# Ranking nanobody variants against CutA

The target is CutA, a divalent-cation tolerance protein from Pseudomonadota. The site spans a helix, neighbouring strands and loops, and mixes acidic side chains with aromatic and aliphatic ones. The binder is a 126-residue nanobody. All structures and binding outcomes here are predictions, with no experimental measurements behind them.

Target sequence: MSHSDSDIIIVFTTVDSVRDARSIARMLVEEGLAACVQIDQVRSVFEWDDVVDENLEFKMSIKTVSENFSVIEEKILEVHPYELPEIISIPVVHSYGPFADWVEQKCLNDDYSDNE

Starting binder sequence: QVQLVESGGGLVQPGGSLRLSCAASGFSVSDTTFKWLGWFRQAPGQGLEAVAAISVYSGETYYADSVKGRFTISRDNSKNTLYLQMNSLRAEDTAVYYCAAQRRRLRPGDPLLVYWGQGTLVTVSS

Here is the predicted structure of the unmutated complex.
Amino acid sequence: MSHSDSDIIIVFTTVDSVRDARSIARMLVEEGLAACVQIDQVRSVFEWDDVVDENLEFKMSIKTVSENFSVIEEKILEVHPYELPEIISIPVVHSYGPFADWVEQKCLNDDYSDNE
Amino acid sequence: QVQLVESGGGLVQPGGSLRLSCAASGFSVSDTTFKWLGWFRQAPGQGLEAVAAISVYSGETYYADSVKGRFTISRDNSKNTLYLQMNSLRAEDTAVYYCAAQRRRLRPGDPLLVYWGQGTLVTVSS
Repeated sequence: MSHSDSDIIIVFTTVDSVRDARSIARMLVEEGLAACVQIDQVRSVFEWDDVVDENLEFKMSIKTVSENFSVIEEKILEVHPYELPEIISIPVVHSYGPFADWVEQKCLNDDYSDNE
Repeated sequence: QVQLVESGGGLVQPGGSLRLSCAASGFSVSDTTFKWLGWFRQAPGQGLEAVAAISVYSGETYYADSVKGRFTISRDNSKNTLYLQMNSLRAEDTAVYYCAAQRRRLRPGDPLLVYWGQGTLVTVSS
């Protein structure tokens, strides 16, 4: 069914400040771990200590390749403000070819981009 | 109850070395519910300066420019202790040194929590 699309994923994580969201987003893009990070303000509803609670958060949608997930997870865990951060991914089943190519190009490792 | 207790301060001559210890209790120095462990200092009449930090998760270390190459932060999980090895000491390193740890938030919107030790005095003098 899908071919090159199975290599592209979206990783989600959520923080409670736009400053942290922007900082993480910049790090991931600057290090070539993600092609793009979109930041949305969301209202989260969750249960904590048997109480349903609500808070405003910033959801990050990280466009990247499946091979980068483990490194992205490590980088996020390094700086994430929460004890139990959301770090999950979904596969991109279908994509517009040139966009998928662009994501793969931006996620090339440093060996390819350095001193060539 | 989270506690940090510094020791190892004292009088040392310029060019000398000293190792500070910070004994942690109430949490493990490898407990990833904490974001970083670190050392800060306050010289007489000055504000608080960040000296060194170690990421709990990765073990990556960070240093103020004024101490790079001279100071080394480390931790020993078996002794539940954070260390600051200070070499090539200078008069300007004279300060009260504080151990600190930042806890990650339990839930969105919780306040930032930093735990501090009582401090240990380091005096670098001839």

Numbering is sequential along each chain and follows no antibody scheme. All replacements are in the binder.

## Step 1: R104M + G109N

Q: In CDR3, R104 hydrogen-bonds to the backbone of target L77 and H80 and lies against P81, Y82 and E83. The binder's G109 backbone bonds to target D16. Is the R104M + G109N variant predicted to bind more strongly?

A: No, it appears to bind far more weakly than the start, and no reliable pose emerges. Methionine cannot make arginine's hydrogen bonds, and asparagine may strain the loop; either could be responsible.

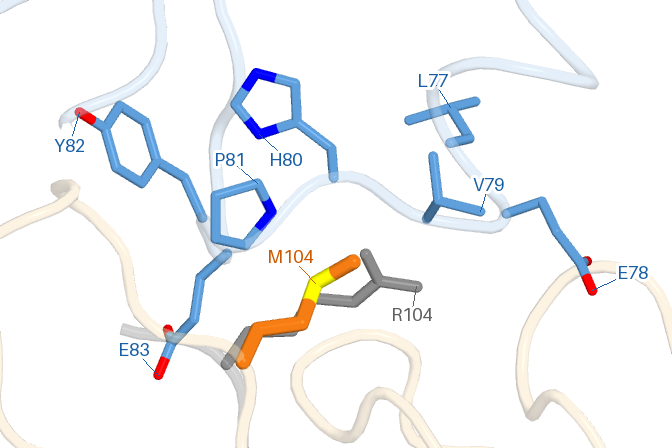
R104M overlaid on the earlier pose, with the old side chain gray, the new one orange and target residues L77 through E83 blue. These views use one predicted model apiece and draw its polar contacts as dashes; the text counts only contacts that most of the models share.

## Step 2: R104H + R107P

Q: R104 holds the target backbone, while R107 touches target W48 and forms a salt bridge with D53. Is R104H + R107P expected to weaken or strengthen the binder's grip?

A: Weaken it greatly. The binder cannot be placed with confidence. Histidine probably lacks arginine's reach, while proline removes a charge and may distort CDR3.

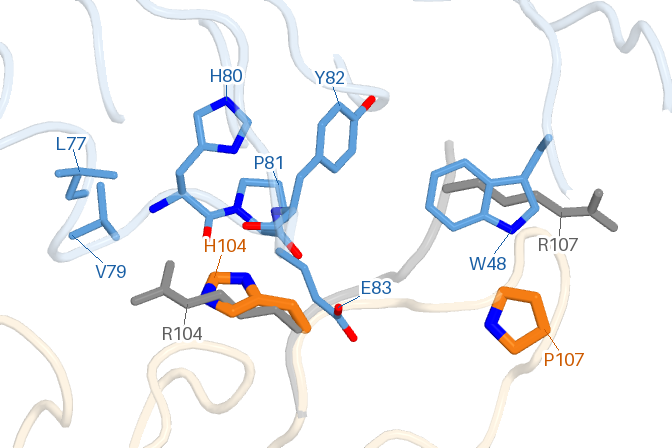
R104H + R107P overlaid on the earlier pose, near target W48, L77 and H80.

## Step 3: K35R + E60R

Q: K35 in CDR1 touches target V79 and bonds to its backbone. E60 in CDR2 sits near the similarly charged target E78. Would the modelled binder bind better or worse after K35R + E60R?

A: Better, and both replacements carry forward. R35 keeps the backbone bond, pairs with target D20 and touches H80 and P81. R60 forms a salt bridge with target E78, despite the positive K75 nearby. Better charge matching plausibly helps.

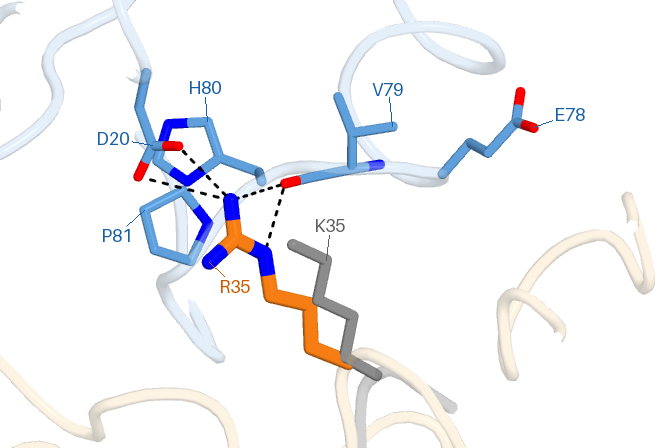
K35R beside target D20, V79, H80 and P81.

## Step 4: Y57R + Y62T

Q: In CDR2, Y57 rests on target E74, L77 and E78, and Y62 hydrogen-bonds to that same E78. Which direction does predicted binding move with Y57R + Y62T?

A: Downward from the best design so far. R57 gains a salt bridge to target E74, but T62 makes no lasting contact and binder S55 loses its bond to the target E78 backbone. These losses may outweigh the new pairing.

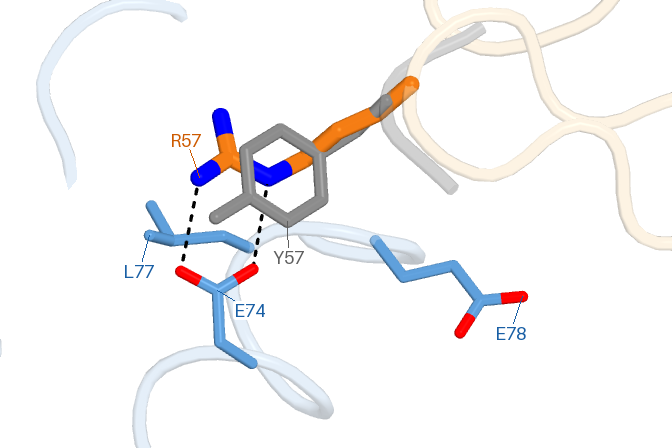
Y57R beside target E74, L77 and E78.

## Step 5: S55L + R105K

Q: S55 in CDR2 bonds to the target E78 backbone. R105 in CDR3 pairs with target D16, touches Y82 and makes backbone bonds with P81 and E83. Does S55L + R105K improve predicted binding?

A: Yes, greatly, and both are kept. L55 lies against target E78, though binder Y62 loses its bond there. K105 retains the salt bridge and backbone bonds. Added nonpolar packing may help, but neither replacement is tested alone.

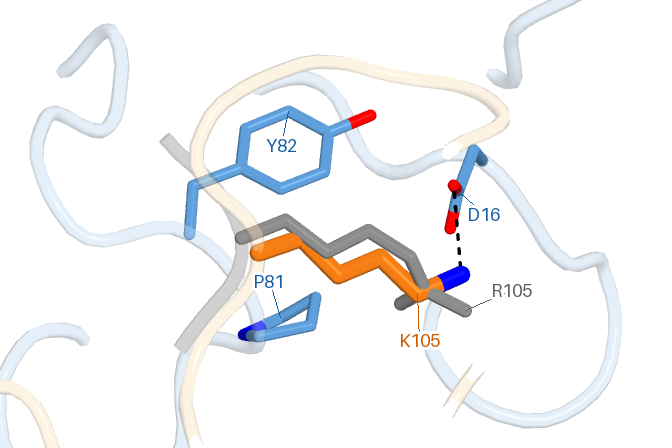
R105K beside target D16, P81 and Y82.

## Step 6: R107K + P108L

Q: R107 touches target W48. P108 nestles among target F46, N55, E57 and Y82, with its backbone bonded to N55. Is the R107K + P108L variant predicted to bind more strongly?

A: No, it appears to bind more weakly. K107 still touches target W48, but L108 loses target Y82 and the N55 bond. Binder L106 and G109 also lose contacts, suggesting that proline's rigidity organises the loop.

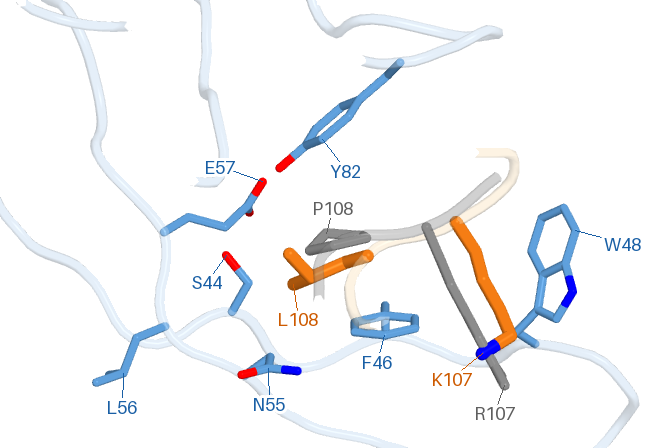
R107K + P108L near target F46, W48, N55 and Y82.

## Step 7: Y57L + R104L

Q: Y57 lies along the target helix and bonds to its E74, while R104 bonds to the backbone of target L77 and H80. Does Y57L + R104L weaken or strengthen the computed grip?

A: It weakens it greatly. L57 touches only target L77. L104 keeps arginine's packing partners but loses its hydrogen bonds, and binder R35 loses its bridge to target D20. Packing alone seems a poor substitute for these polar contacts.

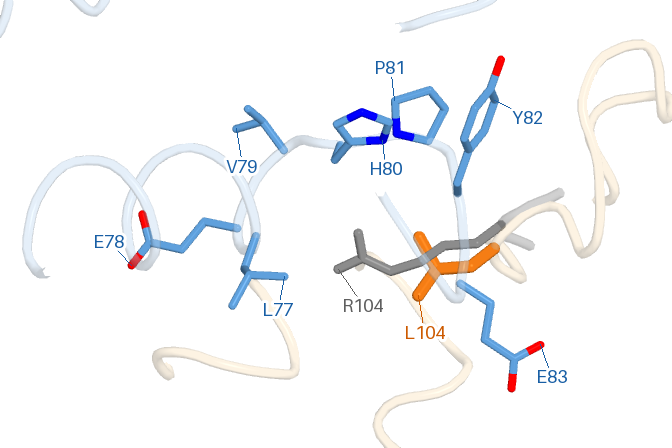
R104L beside target L77 through E83.

## Step 8: R35L + R60S

Q: R35 pairs with target D20, bonds to the V79 backbone and touches V79 and P81. R60 pairs with target E78, near K75. Would predicted binding be better or worse after R35L + R60S?

A: Better, making this the best design so far. L35 rests on target V79, and S60 hydrogen-bonds to target E78. With salt bridges lost, the contacts do not readily explain the gain; burying fewer charges may cost less in displaced water.

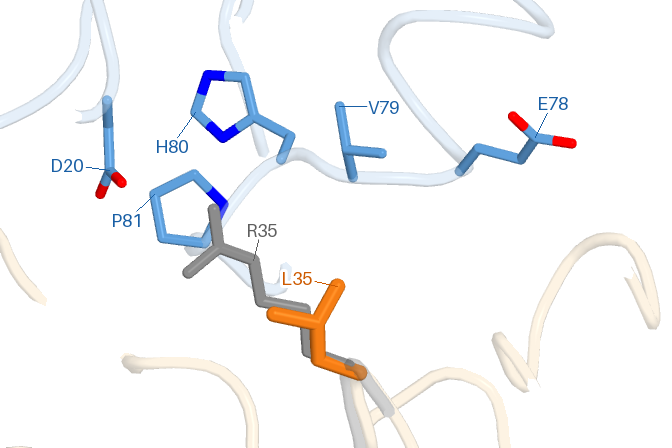
R35L near target D20, V79 and P81.

## Step 9: K105W + R107Y

Q: K105 pairs with target D16, touches Y82 and makes backbone bonds with P81 and E83. R107 leans on target W48. Which direction does modelled binding move with K105W + R107Y?

A: Sharply downward. W105 keeps the packing and backbone bonds, and Y107 touches target F46 and W48. However, target D16 loses both its salt bridge and its bond to binder G109, probably leaving its charge poorly satisfied.

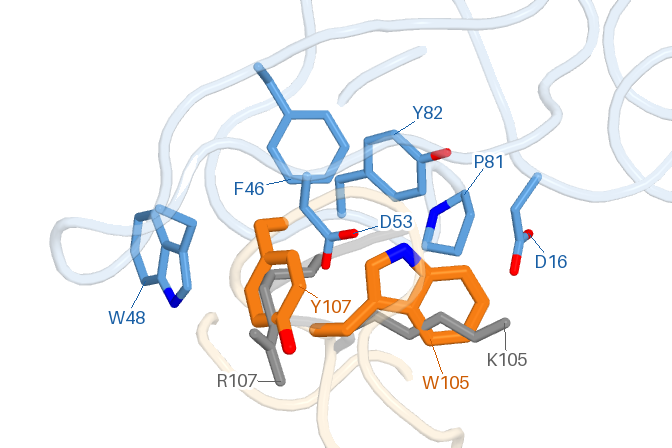
K105W + R107Y near target D16, F46 and W48.

## Step 10: T33S + Y57R

Q: T33 in CDR1 touches target E83, and Y57 covers target E74, L77 and E78. Does T33S + Y57R improve computed binding?

A: No, it is roughly neutral, and neither is kept. S33 retains its contact and R57 pairs with target E74, while binder L55 and S60 let go of target E78. Gain and loss may cancel.

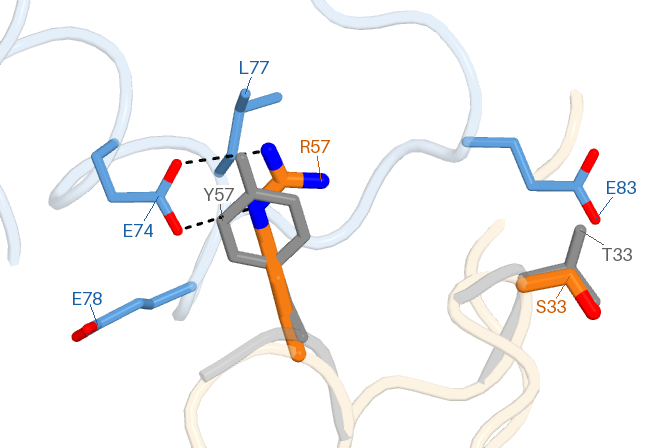
T33S + Y57R near target E74, L77, E78 and E83.

## Step 11: Y57H + R107Y

Q: Y57 both rests on and hydrogen-bonds to target E74, while R107 touches target W48. Is the Y57H + R107Y variant predicted to bind more strongly?

A: No, it appears weaker. H57 keeps the bond to target E74 but no longer rests on it. Y107 stays on target W48, while binder P108 loses its bond to target N55. Small losses in both loops may add up.

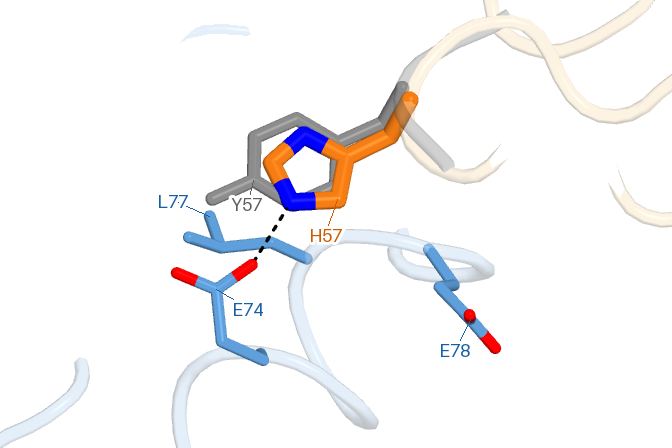
Y57H beside target E74, L77 and E78.

## Step 12: K105R + L106N

Q: K105 pairs with target D16 and touches Y82, while L106 lies against target W48 and E83. Is K105R + L106N expected to weaken or strengthen the grip?

A: Weaken it. R105 keeps the salt bridge and backbone bonds but loses lysine's packing, and N106 touches only target W48. A looser fit is a likely cause, and polar asparagine may suit the aromatic surface poorly.

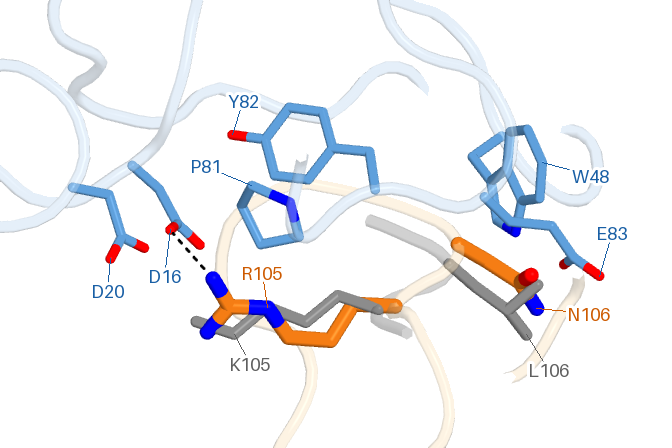
K105R + L106N near target D16, W48, Y82 and E83.

## Step 13: L106G + P108M

Q: L106 spans target W48 and E83, and P108 meets target F46, N55, E57 and Y82. Would the modelled binder bind better or worse after L106G + P108M?

A: Worse, apparently. G106 only grazes target W48 and Y82. M108 trades target E57 and Y82 for W48, D53 and E54, and loses the N55 bond. The loop probably becomes more flexible and fits less closely.

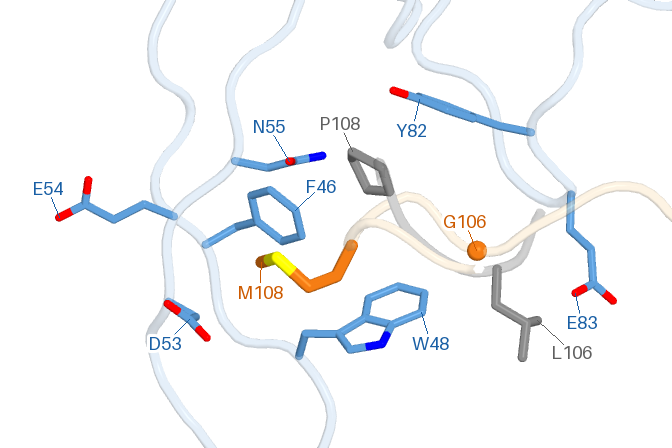
L106G + P108M near target F46, W48, D53 and Y82.

## Step 14: L106I + P108L

Q: L106 touches target W48 and E83, while P108 sits by target F46 and Y82 and bonds to N55. Which direction does predicted binding move with L106I + P108L?

A: Downward. I106 loses target E83. L108 keeps proline's packing partners, but the loop's backbone bonds to target N55 and D16 disappear. Shape seems to matter here as well as hydrophobicity.

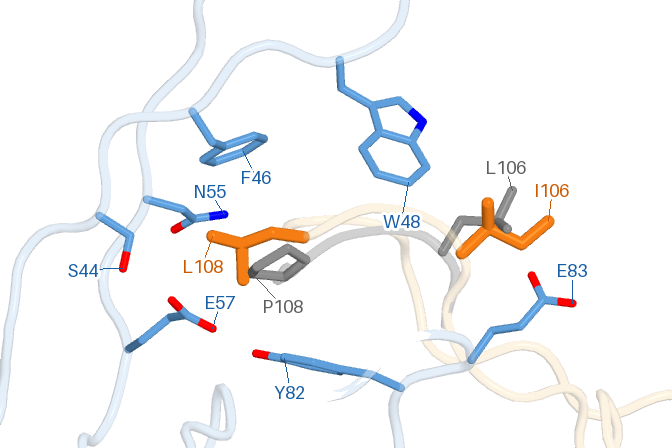
L106I + P108L near target F46, W48, N55 and E83.

## Step 15: T33S + S60R

Q: T33 touches target E83, and S60 hydrogen-bonds to target E78. Does T33S + S60R improve predicted binding?

A: No, it is roughly neutral, and neither is kept. S33 holds its contact. R60 forms a salt bridge with target E78, perhaps offset by repulsion from target K75.

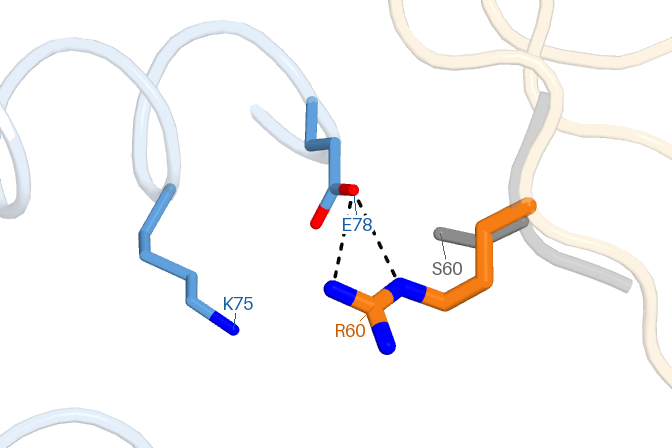
S60R beside target K75 and E78.

## The final design

The overall best is the step 8 design, which differs from the start by K35L + S55L + E60S + R105K. It is predicted to bind far better than the start, with a confidently modelled interface.

Final binder sequence: QVQLVESGGGLVQPGGSLRLSCAASGFSVSDTTFLWLGWFRQAPGQGLEAVAAILVYSGSTYYADSVKGRFTISRDNSKNTLYLQMNSLRAEDTAVYYCAAQRRKLRPGDPLLVYWGQGTLVTVSS

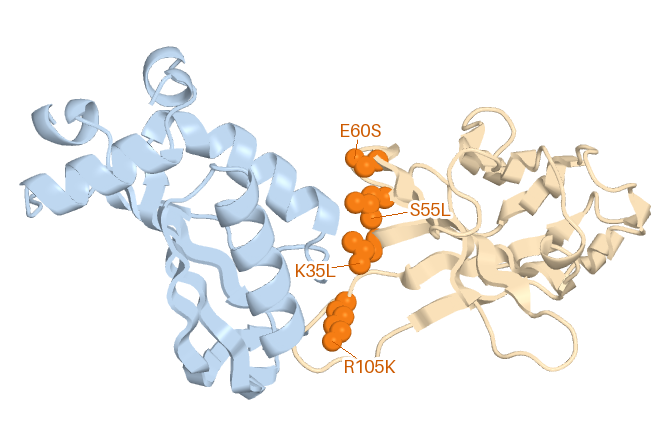
The final complex, with the target pale blue, the binder pale orange and side chains that differ from the start as orange spheres.

## What CutA wants from a binder

The predictions favor an interface carried by CDR3. R104 reaches the backbone of target L77 and H80, a positive residue at 105 meets target D16, and L106 and P108 fit the target's aromatic patch of F46, W48 and Y82. R103 pairs with target E83, though it is never varied.

Along the helix, they favor leucines at binder 35 and 55 against target V79 and E78, tyrosine at 57, and serine or arginine over glutamate at 60. Binder position 33 appears to accept threonine or serine.

The changes to avoid are replacing R104 or removing the charge at 105, which accompany the largest predicted losses, and reshaping L106 or P108. Extra salt bridges do not reliably help, even on this acidic surface. Because replacements come in pairs, each single-position preference remains an inference.